A DUF2007 domain and an antibody Fv: how changes at the interface shift predicted binding

The target is a DUF2007 domain-containing protein from Bacteroidota, and the binder is an antibody Fv made of a heavy chain (HC) and a light chain (LC). The binder covers one long face of a target helix, together with the end of a neighboring strand and two loops beside it. This surface is strongly charged, with acidic and basic side chains close together and a few greasy ones between them. Every structure and every binding outcome described here comes from computation, not from an experiment.

Target sequence: MEDELKLVFTGSEIEAAFIEELLQENGIGAINRNLLSESIMAGWASGGPEDACELYVEAELAVKAEKIINDYLSSR
Starting binder: VH: EVQLQQSGAELVKPGASVKLSCTASGFTFTNFYIHWVKQRPEKGLEWIGRINPGSGSTKYDPKFQDKATITADTSSNTAYLQLSSLTSEDTAVYYCAGQEDDVLKYWGQGTTLTVSS VL: DIQMTQSPASLSASVGETVTITCRASGNVFGWLAWYQQKQGKSPQLLVYNADNLADGVPSRFSGSGSGTQYSLKINSLQPEDFGSYYCQHYLNYPWTFGGGTKLEIK

Computed backbone of the complex, before any changes:
């Protein structure tokens, strides 16, 4: 029994960690994927620290997660 | 026309289990989440949980995690709510509801469960 | 878990009056809030979703408003068919929770 995952944020390791905590505080779990680490292991040097991480949530929560993220980003 | 038809009233003894049913028609059963809601006169509406019939994935309110089991049978377009170890606190009307656009838009007629010695 | 505190618990009003029911969430629900009407002996029916959107077929005398943790349902020009119980409910995250309800009696 698997629910579909959807990408909701791409950013630096620090930004992704903060956004992941923000989502968790609002009851939304996320999977944090480190793309830079995966690129190095696969033998290519692509992307930088500003795009190192992706956050995924269950698809049913994606719109709600995006609202939370966008509200945060718009306040800065 | 979307319809949710629930099973008939139940009178059961404490300690028993019961399985309530909710049969859907007028839409593709696997495209909608089915929710269960408990109503006691003094407590209003309480969300029990929901199932995605397409995947079988469930979510529960922690208060009902050890009381309720939600299942679905896609061949009969029927969702089920099983309640175990019944007590007088389980006496209530139980509704099934169909989710559309993140809201409970379609409601069954309710099933009255009475737990009495 | 987000708890919904609804007030008043009961309300008596005359036909033609305007009434307001309020709902306070213990945390921000970001507008993921619905209102339901339940007439005596009947199933609940959706009135408002996403805080301020009227469901299909709901008279325009109903309106929802609010944001963050504070939400309201307003009924203008109260009609005899409006008596019954009203519930708010958030659906931001699991578990979904309802307010305690408001029983509206028409005098």
């Amino acid at each position: 029994m698997e629910d579909e995952l959807k990408l909701v944020f791409t950013g630096s390791e620090i930004e992704a960690a903060f956004i992941e905590e923000l989502l968790q505080e609002n009851g939304i779990g996320a999977i944090n994927r480190n793309l830079l680490s995966e690129s190095i292991m696969a033998g290519w040097a692509s992307g930088g620290p500003e795009d190192a991480c992706e956050l995924y949530v269950e698809a049913e929560l994606a719109v709600k997660a995006e609202k939370i993220i966008n509200d945060y980003l718009s306040s800065r | 026309e979307v319809q949710l038809q629930q099973s008939g009233a139940e009178l059961v003894k404490p300690g028993a289990s019961v399985k309530l049913s909710c049969t859907a028609s007028g839409f593709t059963f696997t495209n909608f989440y089915i929710h269960w809601v408990k109503q006691r006169p003094e407590k209003g509406l309480e969300w029990i949980g929901r199932i995605n019939p397409g995947s079988g994935s469930t979510k529960y309110d922690p208060k009902f995690q050890d009381k309720a089991t939600i299942t679905a049978d896609t061949s009969s377009n029927t969702a089920y709510l099983q309640l175990s170890s019944l007590t007088s606190e389980d006496t209530a009307v139980y509704y099934c509801a169909g989710q559309e656009d993140d809201v409970l838009k379609y409601w069954g007629q309710g099933t009255t469960l009475t737990v009495s010695s | 878990d987000i708890q919904m505190t609804q007030s008043p618990a009961s309300l008596s009003a005359s036909v033609g009056e305007t009434v307001t029911i309020t709902c306070r969430a213990s945390g921000n629900v970001f507008g993921w809030l619905a209102w339901y009407q339940q007439k005596q002996g009947k199933s609940p029916q959706l009135l408002v979703y996403n805080a301020d959107n009227l469901a299909d077929g709901v008279p325009s005398r109903f309106s929802g408003s609010g944001s963050g943790t504070q939400y309201s349902l307003k009924i203008n020009s109260l009609q005899p068919e409006d008596f019954g119980s009203y519930y708010c409910q958030h659906y931001l995250n699991y578990p979904w929770t309802f307010g305690g309800g408001t029983k509206l009696e028409i005098k």

Residues are numbered sequentially along each chain. On the target, the helix offers Glu60, Leu61, Val63, Lys64, Lys67 and Ile68, the strand offers Glu58, and the loops offer Met1, Asp3, Gly27 and Ile28, with Asn26 at a helix end nearby. In the starting model, HC Arg50 and HC Lys59 form salt bridges with target Glu60 and Glu58, while HC Ser55 and HC Ser57 hydrogen-bond to target Asp3. HC Tyr33 and LC Tyr94 both reach Glu60. LC Phe30, Trp32 and Leu92 lie against the helix and Asn26, LC Asn93 hydrogen-bonds to the backbone of Asn26, and LC Tyr91 uses its own backbone to hydrogen-bond to Lys64. This design is the first reference, and each variant below is compared with the best design found up to that point.

Carrying LC Y94F, the binder is predicted to bind better than the reference. Tyr94, in CDR-L3, hydrogen-bonds to target Glu60 and rests against it. Phe94 has no hydroxyl, so that bond goes, but its ring now covers both Glu60 and Leu61. HC Tyr33 also loses its hydrogen bond to Glu60. The added contact with greasy Leu61 probably suits a purely hydrophobic ring. The mutation is kept, and this variant becomes the reference.

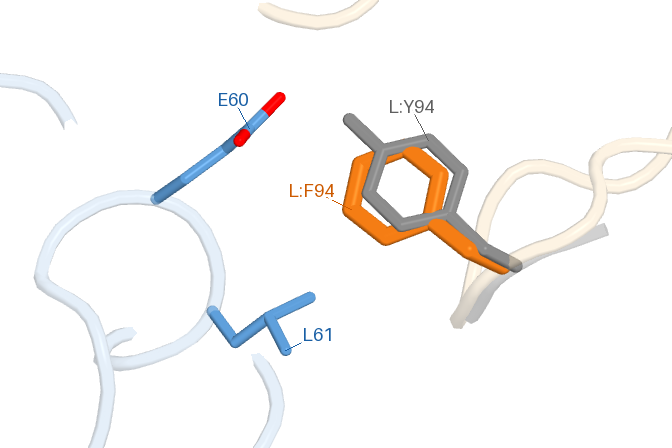
LC Y94F beside target Glu60 and Leu61, with the old side chain in gray, the new one in orange and the target's residues in blue. Here and below, any dashes link polar atoms that lie close in one sampled model; a bond that most other predictions lack is treated as absent in the text.

Given HC Y33F, the variant is expected to fall far short of the reference in binding the target. Residue 33 sits in CDR-H1, where the tyrosine ring lies against target Glu60, and the phenylalanine ring does the same. Only the hydroxyl is gone, and in the reference it no longer hydrogen-bonds to Glu60. The contacts therefore don't explain so large a drop. The reference stays as it is.

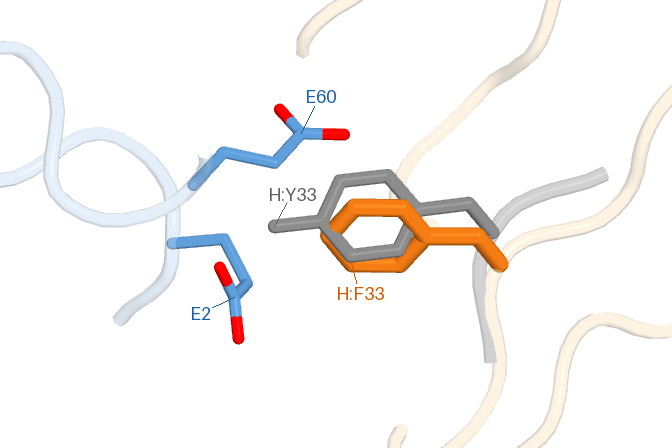
HC Y33F near target Glu2 and Glu60.

With HC D101E, predicted binding comes out about equal to that of the reference. Position 101 is in CDR-H3 and has no lasting contact with the target, either as aspartate or as glutamate. The mutation keeps the negative charge and lengthens the side chain slightly, so a small effect is unsurprising. The reference is unchanged.

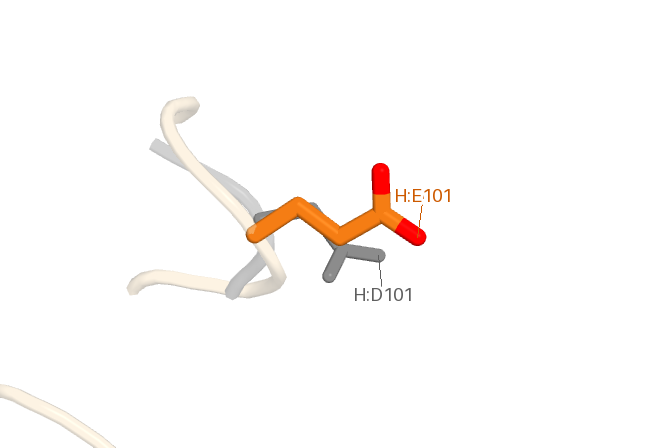
HC D101E, with no target residue close enough to be drawn.

The modeled complex suggests that HC R50K, HC N52R and HC D102W together, versus the reference, greatly loosen binding to the target. In the reference, Arg50 forms a salt bridge with target Glu60, Asp102 forms one with target Lys64, and Asn52 has no lasting contact. The variant has no reliable predicted placement, so its new contacts can't be read. R50K preserves the positive charge, whereas D102W removes the negative charge facing Lys64, a likely cost. The three mutations aren't separated, and none is kept.

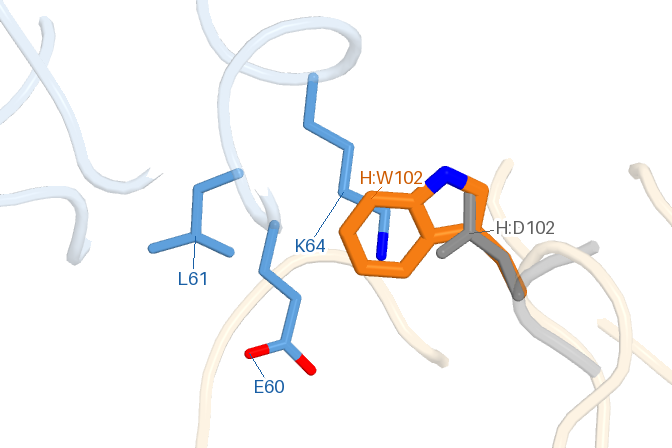
HC D102W, laid onto the reference pose, near target Glu60, Leu61 and Lys64.

Carrying HC P53L, the binder is predicted to bind like the reference. Residue 53 is in CDR-H2, but neither proline nor leucine there makes a lasting contact with the target. Swapping one greasy side chain for another away from the contact surface plausibly changes little. The reference remains in place.

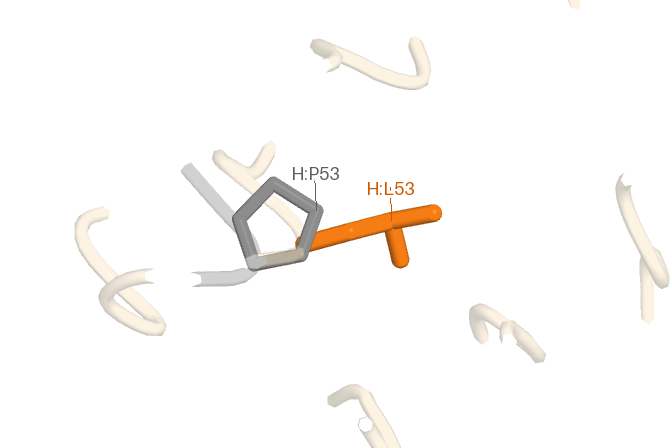
HC P53L, with no target residue close enough to be drawn.

Given HC S57T, LC Y91V and LC F94Y, the variant is expected to fall far short of the reference in binding the target. HC residue 57 only grazes target Glu2 and Asp3, before and after. LC Val91 keeps the backbone hydrogen bond to Lys64 that Tyr91 makes. LC Tyr94 regains a hydrogen bond to Glu60 but gives up the packing of Phe94 on Glu60 and Leu61. Elsewhere, HC Lys59 loses its salt bridge with Glu58, while HC Asp102 gains packing on Lys64. Losing that salt bridge probably hurts, though no single mutation can be blamed. The reference is kept.

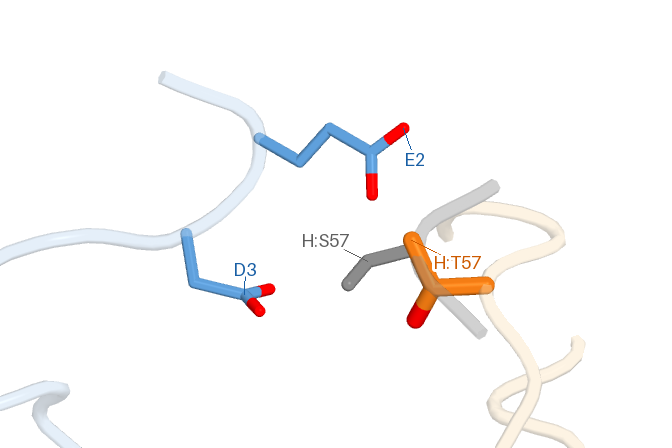
HC S57T near target Glu2 and Asp3.

With HC Y33E, predicted binding comes out far weaker than for the reference. The tyrosine ring that rests against target Glu60 is replaced by a negatively charged side chain, and the model finds no dependable arrangement for the complex. Like charges repel, so a glutamate facing Glu60 is probably a poor match. The mutation is dropped.

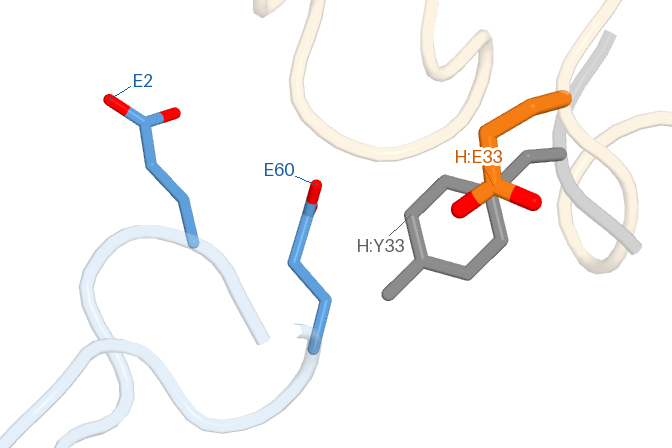
HC Y33E near target Glu2 and Glu60.

The modeled complex suggests that HC T30S, HC S55I and LC F30M together, versus the reference, greatly loosen binding to the target. HC Thr30 has no lasting contact, HC Ser55 lightly touches target Met1 and Asp3, and LC Phe30 lies against Asn26 and Ile68. The variant's own contacts are too uncertain to read. Isoleucine can't hydrogen-bond through its side chain, so it is probably a poor neighbor for charged Asp3, but the shares of the three mutations are unknown. The reference stands.

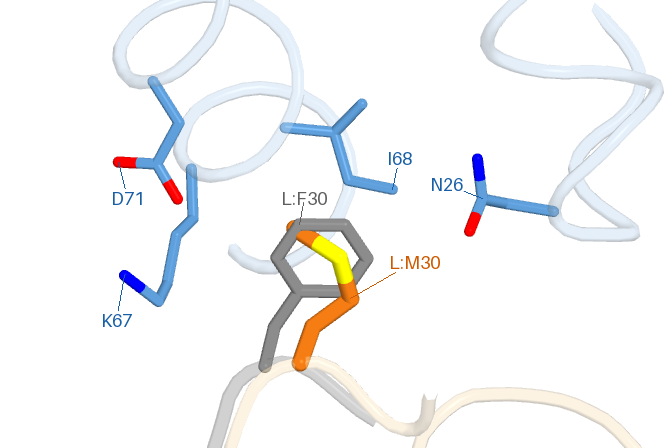
LC F30M near target Asn26, Lys67, Ile68 and Asp71.

Carrying HC R50E, HC K59T and LC F30W, the binder is predicted to bind far worse than the reference. HC Arg50 and Lys59 hold salt bridges with target Glu60 and Glu58, and LC Phe30 lies against Asn26 and Ile68. R50E reverses a charge and K59T removes one, which probably undoes the attraction to the two target glutamates. With no trustworthy pose, the effect of the larger ring at LC 30 can't be judged. All three mutations are dropped.

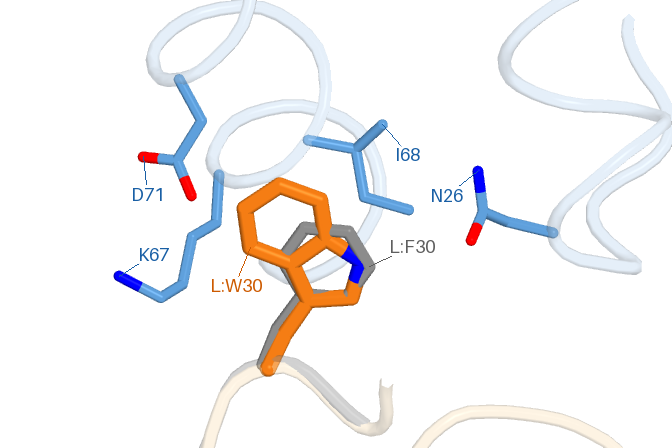
LC F30W, laid onto the reference pose, near target Asn26, Lys67, Ile68 and Asp71.

Given HC Y33F, HC D101E and LC W32F, the variant is expected to surpass the reference in binding the target. HC Phe33 lies against target Glu60 and now Met1 too, and HC Glu101 still has no lasting contact. LC Phe32 keeps the packing of Trp32 on Val63 and Lys64 and adds Lys67, while HC Asp102 loses its salt bridge with Lys64. On this same reference, Y33F alone is predicted to be far worse and D101E alone about equal. The gain therefore seems to depend on W32F, alone or in combination. All three mutations are carried forward in a new reference.

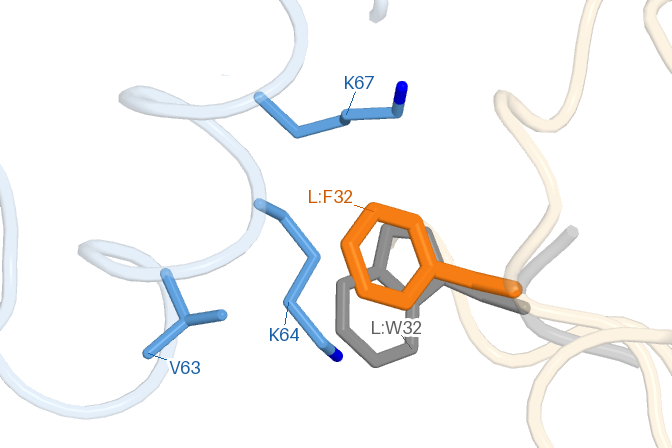
LC W32F near target Val63, Lys64 and Lys67.

With HC S55K, LC F32W and LC L92W, predicted binding comes out far weaker than for the reference. HC Ser55 has no lasting contact here, LC Phe32 packs against target Val63, Lys64 and Lys67, and LC Leu92 packs against Lys64. The variant gives no usable pose. Two bulky tryptophans may crowd this part of the helix, but the lysine came with them, so the cause stays open. The reference is unchanged.

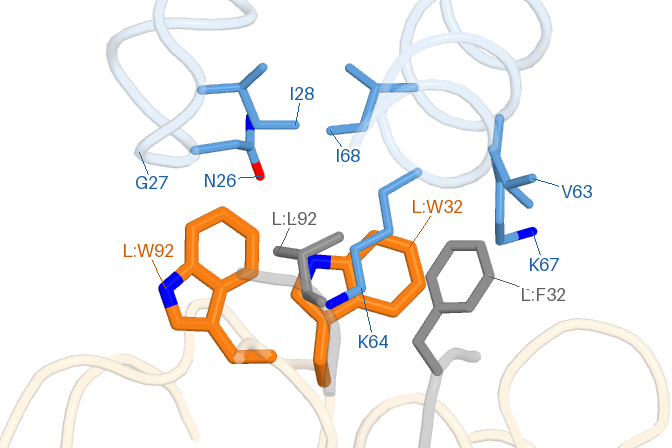
LC F32W and LC L92W near target Asn26, Gly27, Ile28, Val63, Lys64, Lys67 and Ile68.

The modeled complex suggests that HC F32Y, HC P53L and HC K105R together, versus the reference, do not change binding to the target. None of the three positions has a lasting target contact before or after. HC Phe33 loses its packing on target Met1 but stays against Glu60. K105R keeps its positive charge, and the other two changes also lie away from direct contact, which fits a small effect. The mutations aren't carried forward.

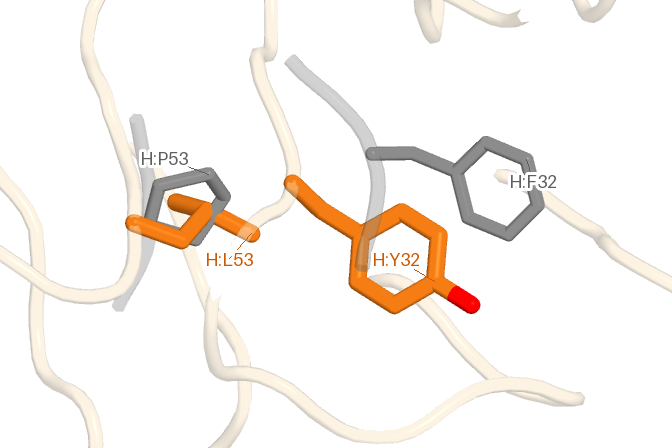
HC F32Y and HC P53L, with no target residue close enough to be drawn.

Carrying HC F32Y, LC G31D and LC W96Q, the binder is predicted to bind better than the reference. The tyrosine adds a hydroxyl, the aspartate a negative charge, and the glutamine replaces a large aromatic ring with a polar side chain. None of these residues makes a lasting target contact, so the contacts don't explain the gain. F32Y also appears in the preceding variant, which is about equal to this same reference, but that doesn't settle which mutation helps here. All three are carried forward in the new reference.

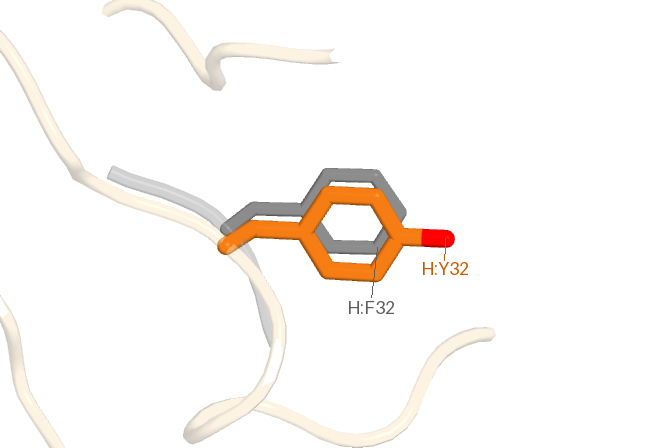
HC F32Y, with no target residue close enough to be drawn.

Given HC S55V, LC L92A and LC F94G, the variant is expected to fall far short of the reference in binding the target. HC Ser55 hydrogen-bonds to target Asp3, LC Leu92 packs on Lys64, and LC Phe94 covers Glu60 and Leu61. No reliable pose shows what replaces these contacts. The likely problem is lost side-chain surface on the light chain, together with a valine that can't replace serine's hydrogen bond. The contributions can't be separated, and the reference stays.

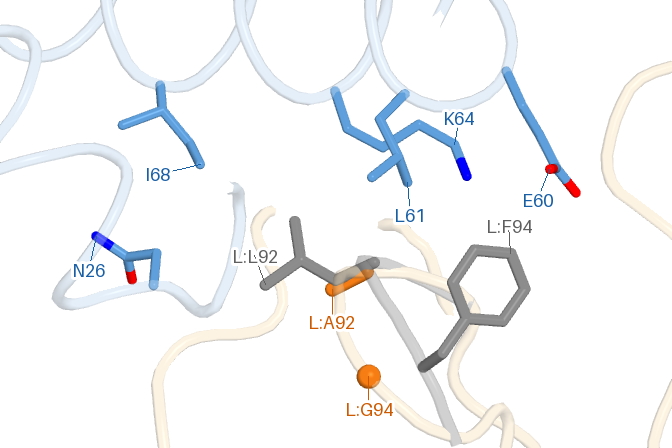
LC L92A and LC F94G, laid onto the reference pose, near target Asn26, Glu60, Leu61, Lys64 and Ile68.

With HC D102N, LC L92N and LC N93R, predicted binding comes out far weaker than for the reference. HC Asp102 and LC Leu92 both pack on target Lys64, and the side chain of LC Asn93 hydrogen-bonds to the backbone of Asn26. The variant's pose is too uncertain to show their replacements at work. D102N removes a negative charge beside Lys64, which is probably unfavorable, but the two light-chain changes may matter as much. None is kept.

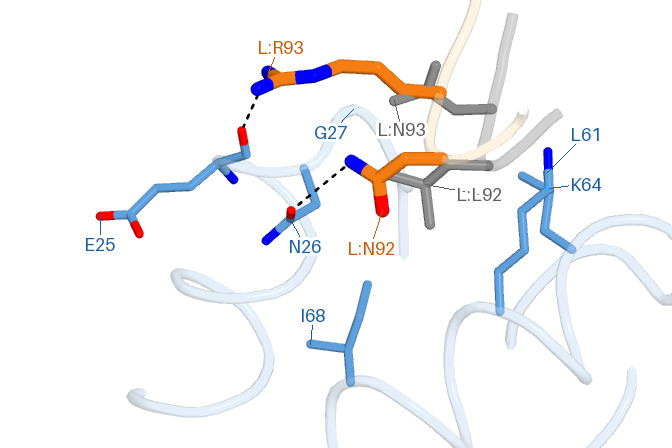
LC L92N and LC N93R near target Glu25, Asn26, Gly27, Leu61, Lys64 and Ile68.

The modeled complex suggests that LC N28T, LC L92W and LC N93Y together, versus the reference, greatly loosen binding to the target. Asn28 only brushes target Asn26, while Leu92 packs on Lys64 and Asn93 hydrogen-bonds to the Asn26 backbone. Again the model settles on no dependable pose. Two large rings in place of leucine and asparagine may be too bulky for this corner, though the mutations aren't tested apart. The reference remains.

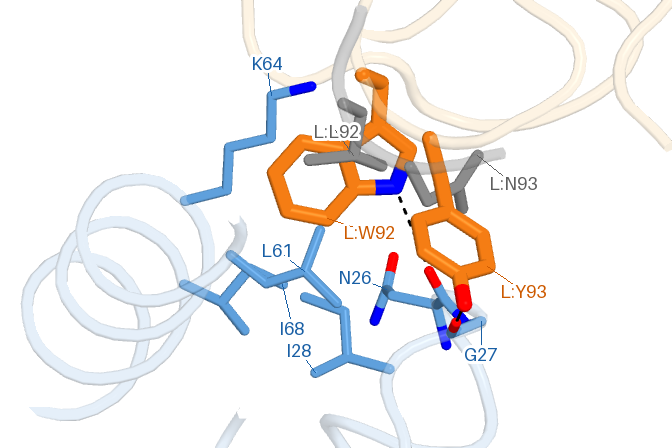
LC L92W and LC N93Y near target Asn26, Gly27, Ile28, Leu61, Lys64 and Ile68.

Carrying LC L92F, the binder is predicted to bind far worse than the reference. Leu92 packs on target Lys64 alone, whereas Phe92 touches Asn26, Ile28, Lys64 and Ile68. More contacts accompany a worse prediction, so the contact list doesn't explain the result. The larger, rigid ring may fit at a cost that the list doesn't show. The mutation is dropped, and the reference keeps Leu92.

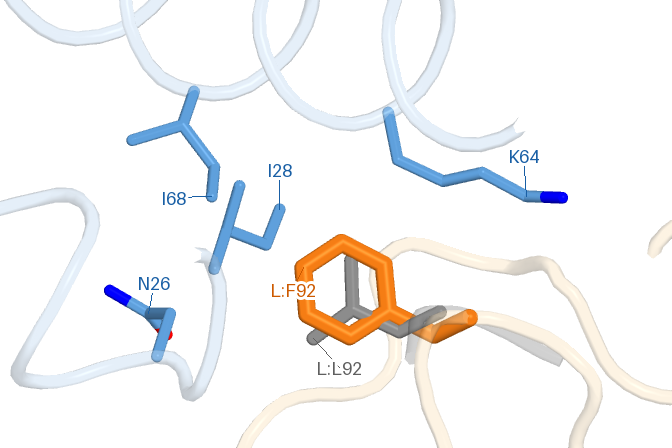
LC L92F near target Asn26, Ile28, Lys64 and Ile68.

The best design overall is therefore the variant that introduced HC F32Y, LC G31D and LC W96Q, on top of HC Y33F, HC D101E, LC W32F and LC Y94F. It is predicted to bind far better than the starting binder.

Best design: VH: EVQLQQSGAELVKPGASVKLSCTASGFTFTNYFIHWVKQRPEKGLEWIGRINPGSGSTKYDPKFQDKATITADTSSNTAYLQLSSLTSEDTAVYYCAGQEEDVLKYWGQGTTLTVSS VL: DIQMTQSPASLSASVGETVTITCRASGNVFDFLAWYQQKQGKSPQLLVYNADNLADGVPSRFSGSGSGTQYSLKINSLQPEDFGSYYCQHYLNFPQTFGGGTKLEIK

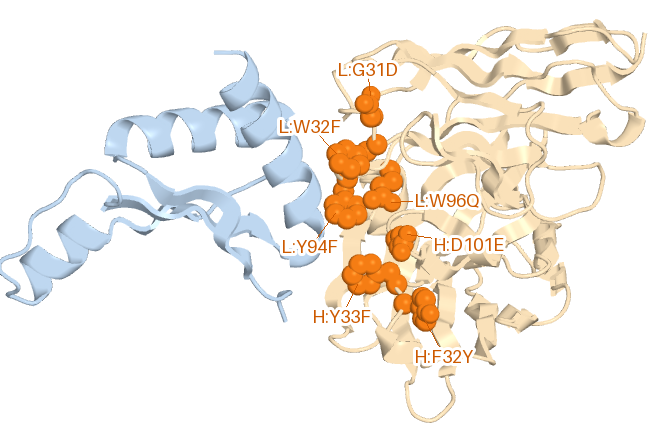
The whole complex, with the target in pale blue, the binder in pale orange and the side chains that differ from the start as orange spheres.

For this target, the predictions favor a binder that matches the charges and keeps modest hydrophobic side chains between them. On the heavy chain, a positive charge at 50 and 59 answers target Glu60 and Glu58, and reversing or removing these charges appears only in a variant predicted to be far worse. Position 102 favors aspartate beside Lys64. Ser55 and Asn52 hydrogen-bond to Asp3 in the best design, and replacing Ser55 with isoleucine, valine or lysine occurs only in failing groups. Position 33 calls for an uncharged aromatic ring, since glutamate there is predicted to be far worse. Whether tyrosine or phenylalanine is preferred depends on the surrounding sequence.

On the light chain, phenylalanine suits 94, where it covers Glu60 and Leu61, and 32, where it lies along Val63, Lys64 and Lys67, although the benefit at 32 is seen only in company. Phe30 and Asn93 serve the Asn26 corner, and their replacements were tried only in groups that fail. Leu92 looks the most size-sensitive: phenylalanine alone is predicted to be far worse, and alanine, asparagine and tryptophan appear only in failing groups. HC 53 and 101 tolerate the single changes tried. The predictions advise against negative charge facing Glu60, against losing the charges that pair with the target, and against assuming that a larger side chain with more contacts will bind better.